# Designing a minibinder against an RlpA-like barrel domain

Loops present an awkward chemical problem: a binder must cover their exposed nonpolar side chains while also satisfying backbone groups that would otherwise hydrogen-bond to water. The site considered here is mostly loop, rich in glycine, alanine and aromatic residues. It belongs to an RlpA-like double-psi beta-barrel domain-containing protein from Strophariaceae.

Target sequence: MRFFQPASFFMALFASAMAATTGVLQRATWYYAGLGACGRWNTNNDHVVALPPLEYAGGTRCGRKVRLHYQGKSVDATVADLCPTCAWNGLDLSIATFQTLANLDDGLIQMNWEYI

Starting binder, 64 residues: SREFKLRQSVATYKFMIQTYKDLLEDEEAEDTEEERERYREMLKGYEEQLEERKEMLEEFLAAQ

Backbone model:
């Protein structure tokens, strides 16, 4: 009873926290676009994002579309780059993408996103 | 801040330059000559971007 139940409850609570990640706010910053890790040239007016290293997964997500949500606003963008300095819960947005959601002076926002 | 973003951009292109140098220096890779040529093009592109971002940073700092 004591040994197995405590471990089971802890594992269930941890699994529940991980299962709620689709609602967990993510960090979004902005960056100057240019030659991206996906191998294409982008401008600051393109709607593109740079992924953190683990999500970038060696370029396997290049060309994927994403939808970003912030304070009732949304914008679609394309994965085009790697953000080597982003944390696992961070996403770096092109200037145009970030400006659709917030002011550049905000610098960092808490938002949600999904692949579409 | 703009200074921070420019410094981040410089750091990113330094990382990408090293990544492509490592790819080209990997003697055990089975890269084709076409792939190696592509790596050289990417490396040159990142070197040019690094210099552009360094210039932008220098101009920003001089205007402060």
């Amino acid at each position: 009873m004591r040994f197995f139940q405590p471990a089971s409850f802890f594992m269930a609570l941890f699994a529940s926290a991980m299962a709620a990640t689709t609602g967990v706010l993510q960090r979004a910053t902005w960056y100057y676009a240019g030659l991206g890790a996906c191998g294409r040239w982008n401008t600051n007016n393109d709607h593109v994002v740079a992924l953190p290293p683990l999500e970038y997964a060696g370029g396997t997500r290049c060309g994927r579309k994403v939808r970003l949500h912030y304070q009732g606003k949304s914008v679609d963008a394309t994965v085009a780059d790697l953000c080597p300095t982003c944390a696992w819960n961070g996403l770096d947005l092109s200037i145009a993408t970030f400006q659709t959601l917030a002011n550049l002076d905000d610098g960092l926002i808490q938002m949600n996103w999904e692949y579409i | 801040s703009r200074e921070f973003k420019l410094r981040q951009s410089v750091a990113t292109y330094k990382f990408m330059i090293q990544t492509y140098k490592d790819l080209l220096e990997d003697e055990e890779a089975e890269d084709t000559e076409e792939e190696r040529e592509r790596y050289r093009e990417m490396l040159k592109g990142y070197e040019e971007q690094l210099e552009e971002r360094k210039e932008m940073l220098e101009e920003f700092l001089a205007a402060q």

The structures and binding effects described here are all model predictions, and experiments might show something different.

The binder meets the target with two helices. Helix 1 runs from target W30 and Y32 toward P84 and T85, while helix 2 follows the target loop from Y32 to W41. Each round modifies the working design, meaning the best one so far, and is judged against it.

1. Per the model, Y13R/F15K moves binding sharply downward. In helix 1 of the starting binder, Y13 grazes target residues Y32 through L35, and F15 rests against target P84. Aromatic rings pair well with proline, whereas a charged lysine offers it no comparable face. The variant cannot be placed on the target with confidence, so neither change can be singled out. The starting design stays.

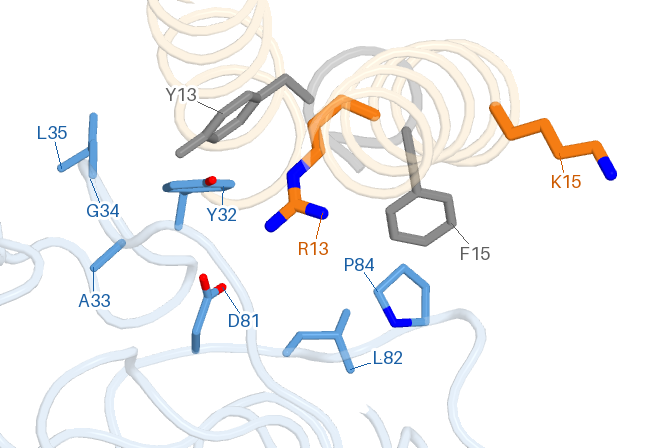
Y13R/F15K near target Y32–L35 and P84, with old side chains in gray, new ones in orange and target residues in blue. Each close-up shows one of several predicted models, with close polar atoms joined by dashes; the text goes by what most predictions agree on, which may be fewer bonds.

2. Two changes are made to helix 2, G45S/Y46A, and the predicted outcome is a large decline. Binder Y46 lies against target L35 and hydrogen-bonds to the backbone of G36 and A37, and alanine has neither its ring nor its hydroxyl. Serine also adds bulk where G45 skims target L35 and W41. No reliable pose emerges, and both changes are dropped.

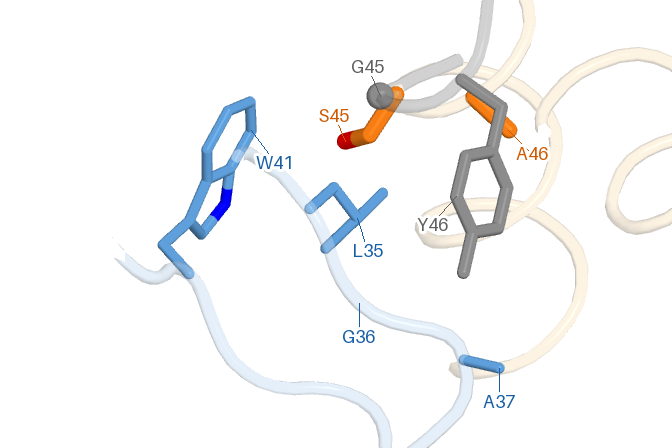
G45S/Y46A beside target L35, G36, A37 and W41.

3. With R38M/Y46F, the binder is expected to hold the target far more loosely. Phenylalanine keeps the ring at binder position 46 but lacks the hydroxyl, while methionine gives up the group through which binder R38 reaches the backbone of target G39. The model finds no convincing arrangement. Polar bonds to this loop therefore seem important, though the round cannot say which matters more.

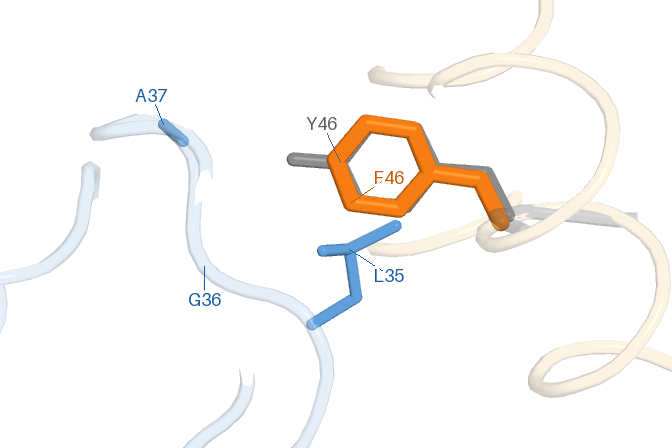
Y46F laid onto the earlier design's pose, near target L35, G36 and A37.

4. Where K5H/M16F is made in helix 1, predicted affinity climbs steeply. Binder H5 does what lysine did, bonding to the backbone of target W30 and lying against W30 and Y32. Binder M16 touched target A37, but F16 also reaches L82 and P84. A rigid ring spanning these nonpolar residues is a plausible source of the gain, although the histidine may contribute too. The improvement comes even though binder Y46 loses its bond to target A37. This becomes the working design.

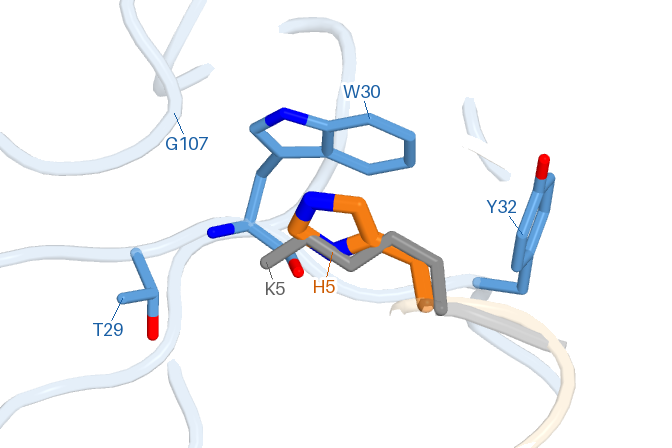
K5H beside target W30 and Y32.

5. The F15A/M42D variant shows much poorer computed binding. Binder A15 still meets target P84, but with only a methyl group. In helix 2, M42 covered target L35 and G39, whereas aspartate only brushes L35, and a carboxylate is a poor partner for leucine. A new hydrogen bond from binder Y13 to the target L35 backbone apparently cannot offset the lost nonpolar cover. The working design is unchanged.

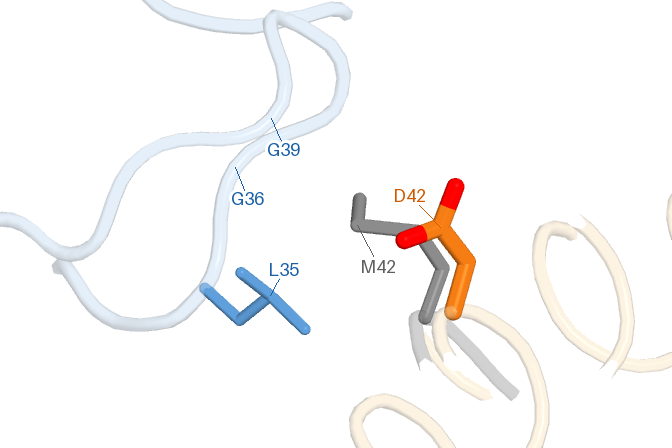
M42D near target L35, G36 and G39.

6. Per the model, binding after T12D/Y46L falls a long way. Binder T12, in helix 1, sits against target P84, so aspartate would bring a charge to a nonpolar ring. Leucine at position 46 might still touch target L35, but its side chain cannot bond to the G36 backbone. Both explanations are inferences, since the variant has no trustworthy pose, and it is set aside.

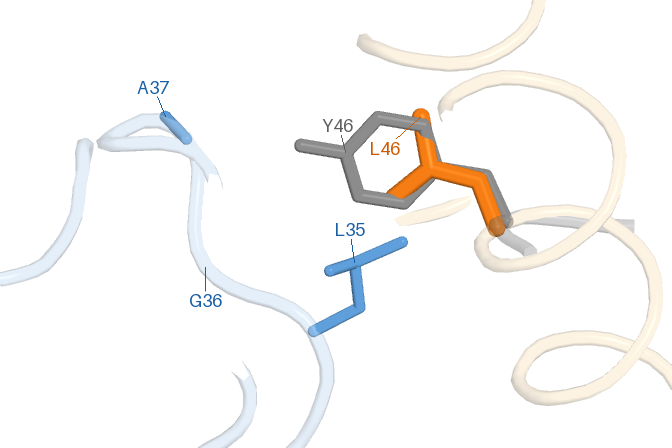
Y46L laid onto the earlier design's pose, with target L35, G36 and A37.

7. Helix 2 next receives Y46L/R53F, and the result is a large predicted decline. Binder R53 hydrogen-bonds to the backbone of target A33, as Y46 does to G36. The replacements are purely hydrophobic, so they could leave these backbone groups shielded from water with no partner. Again the complex cannot be modelled with confidence, and neither change is kept.

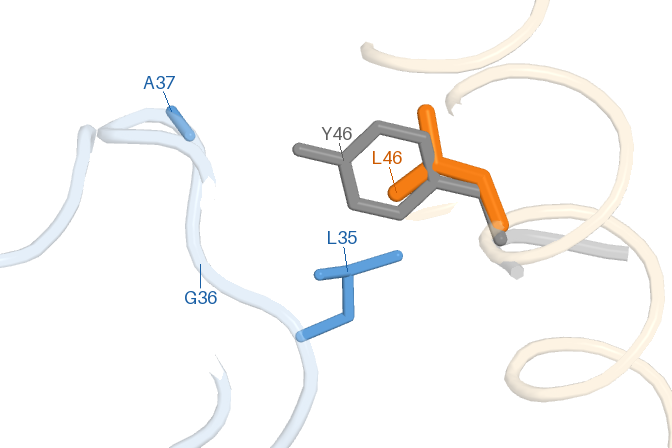
Y46L next to target L35, G36 and A37.

8. As for F15L/M42A, it is predicted to bind much more loosely. This time the binder settles in a different pose. Its L15 makes no persistent contact with the target, and its A42 meets target A57, away from the L35 and G39 that methionine covered. The larger side chains probably help hold the original placement, so the new contact is no sign of a better fit. The working design stands.

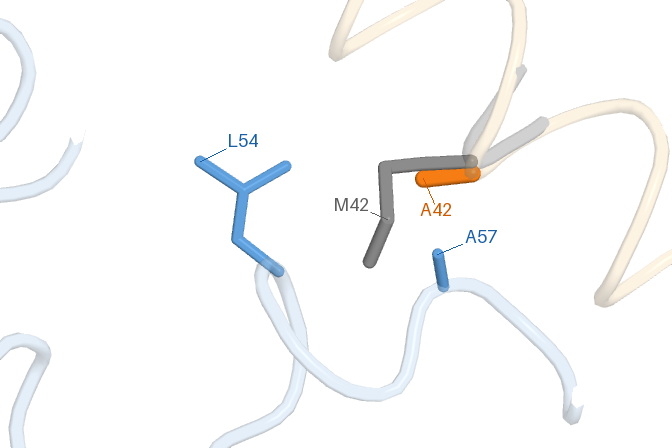
M42A near target L54 and A57, with the old binder laid onto the new pose.

9. Where Y13K/R53Y is made, modelled affinity drops heavily. Binder K13 bonds to the backbone of target L35. Y53 trades arginine's bond to target A33 for a backbone bond and packing at Y32, and binder Q49 gains contact with target G34 and L35. These contacts do not explain the decline, a reminder that a busier interface need not be a better one. The variant is discarded.

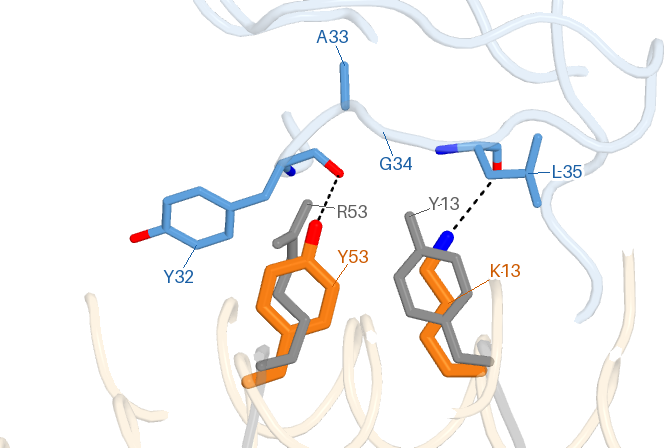
Y13K/R53Y along target Y32, A33, G34 and L35.

10. The F15L/F16W variant shows far weaker predicted binding. Binder L15 stays on target P84, though without an aromatic face. W16 keeps target A37 and L82 but loses the P84 contact that phenylalanine made. Both changes may thus loosen the hold on the proline, and both phenylalanines remain in the working design.

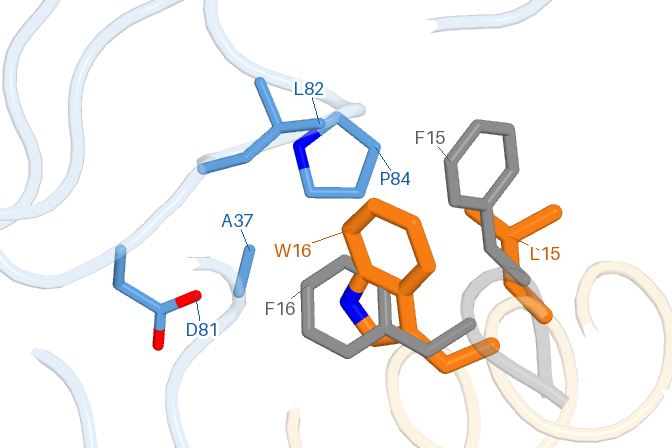
F15L/F16W near target A37, L82 and P84.

11. Per the model, F16W/R53K sends binding well below that of the working design. Binder W16 again misses target P84, now with F15 intact, suggesting that the larger ring fits this spot less well. K53 lies against target Y32 but does not reproduce arginine's bond to the A33 backbone, so keeping the positive charge does not preserve the interaction. Binder M56 also comes away from target Y32. Neither change is adopted.

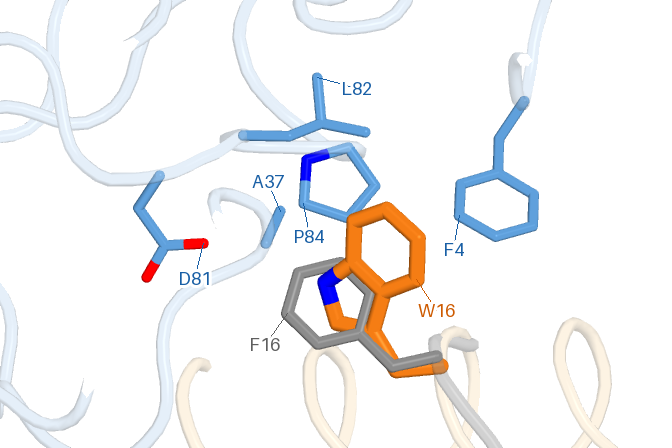
F16W among target F4, A37, L82 and P84.

12. One change is made in each helix, F16A/Y46I, and computed binding declines greatly. Alanine is too small to span target A37, L82 and P84 as binder F16 does. Isoleucine lacks the hydroxyl of Y46, and its branched shape is less suited to a helix. With both helices probably losing their grip, the model offers no dependable pose, and the pair is rejected.

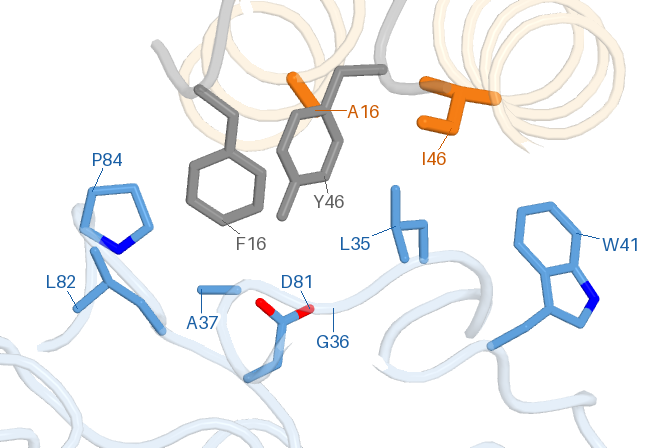
F16A/Y46I with target L35–A37, W41, L82 and P84.

13. With F15E/Y46E, the binder is predicted to hold the target much less tightly. Each change puts a carboxylate where a ring met a nonpolar side chain, target P84 for position 15 and target L35 for position 46. Glutamate is polar, but unlike tyrosine it normally cannot donate a hydrogen bond, and it is costly to remove from water. The variant's placement is uncertain, and it goes no further.

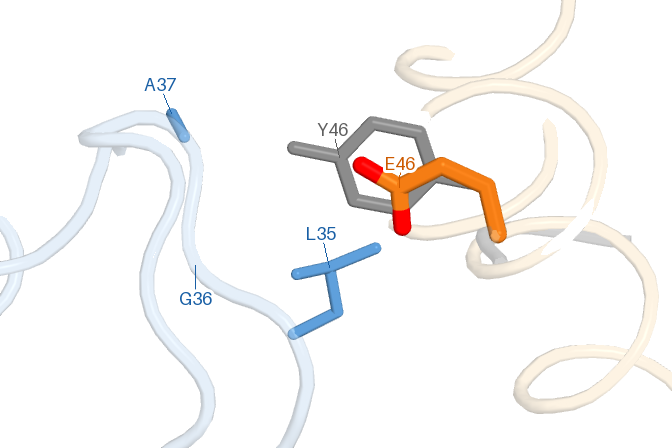
Y46E laid onto the earlier design's pose, near target L35, G36 and A37.

14. Where L6W/Y46L is made, expected affinity falls steeply. Binder L6, in helix 1, rests on target Y32, and tryptophan might crowd that contact. However, Y46L has now accompanied three different partners without ever yielding a confident pose. That points toward the missing tyrosine and leaves the effect of L6W unresolved. The working design is retained.

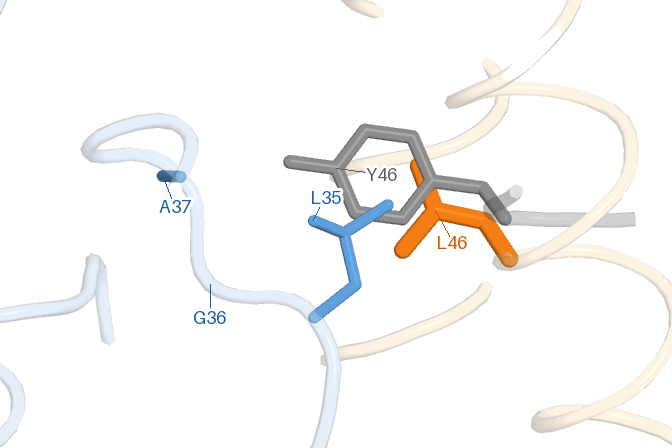
Y46L beside target L35, G36 and A37.

15. The F16Y/R53A variant shows much poorer binding in the prediction. Tyrosine adds a hydroxyl to the binder ring that sits among nonpolar target A37, L82 and P84, while alanine removes the side chain that bonds to target A33. Either could be responsible, and there is no credible pose to help decide. Both changes are left behind.

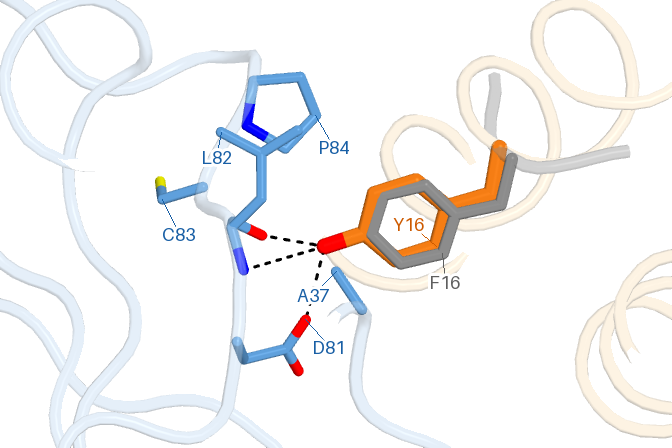
F16Y near target A37, L82 and P84.

16. Per the model, L6I/Y20T in helix 1 moves binding upward. Binder I6 rests on target Y32 as leucine did. Y20 had no lasting contact with the target, and T20 only grazes target F4. The clearer differences lie elsewhere: binder Y13 bonds to the target L35 backbone, and R53 adds packing and a backbone bond at target Y32, while M42 leaves L35. A small resettling of the helices could explain the gain, but neither change can be credited alone. This becomes the working design.

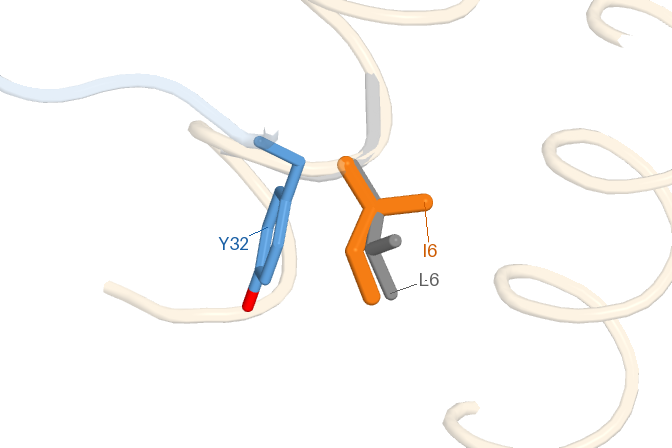
L6I beside target Y32, with the old binder laid onto the new pose.

The best design overall is the one from round 16, carrying K5H/L6I/M16F/Y20T. It is predicted to bind far better than the starting design, and its interface is modelled with confidence.

Final binder: SREFHIRQSVATYKFFIQTTKDLLEDEEAEDTEEERERYREMLKGYEEQLEERKEMLEEFLAAQ

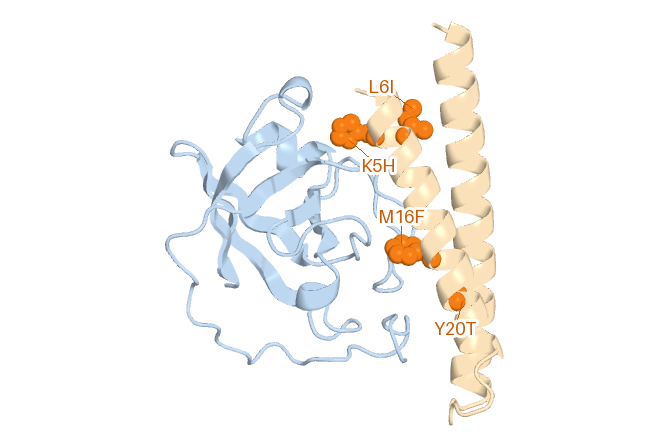
The whole final complex, with the target in pale blue, the binder in pale orange and side chains that differ from the start as orange spheres.

## What this target wants from a binder

The predictions favor nonpolar cover over the target's hydrophobic patches, combined with hydrogen bonds to its loop backbone. Because changes always came in pairs, each preference is an inference.

On binder helix 2, the most consistent preference is tyrosine at position 46, with a ring for target L35 and a hydroxyl for the G36 backbone. Every variant that replaced it, even with phenylalanine, lost a confident pose. Position 53 favors arginine, which reaches the backbone of target Y32 and A33. Position 42 favors methionine over aspartate or alanine.

On helix 1, the predictions favor phenylalanine at both 15 and 16, around target P84. Position 16 appears selective for size and shape, since variants with alanine, tyrosine or tryptophan all fared much worse. Histidine at 5 and isoleucine at 6 suit target W30 and Y32, and the best design keeps T12 against target P84 and Y13 bonded to the L35 backbone.

The final model also engages the target's N-terminus. Binder D26 and D31 form salt bridges with target R2, and binder residues including T19, L23, Y39 and M42 lie against target M1 through F4. No round isolates the value of these contacts.

The predictions argue against placing charges on target P84 or L35, shrinking the side chains that cover them, or replacing the binder's partners for the loop backbone with purely hydrophobic groups.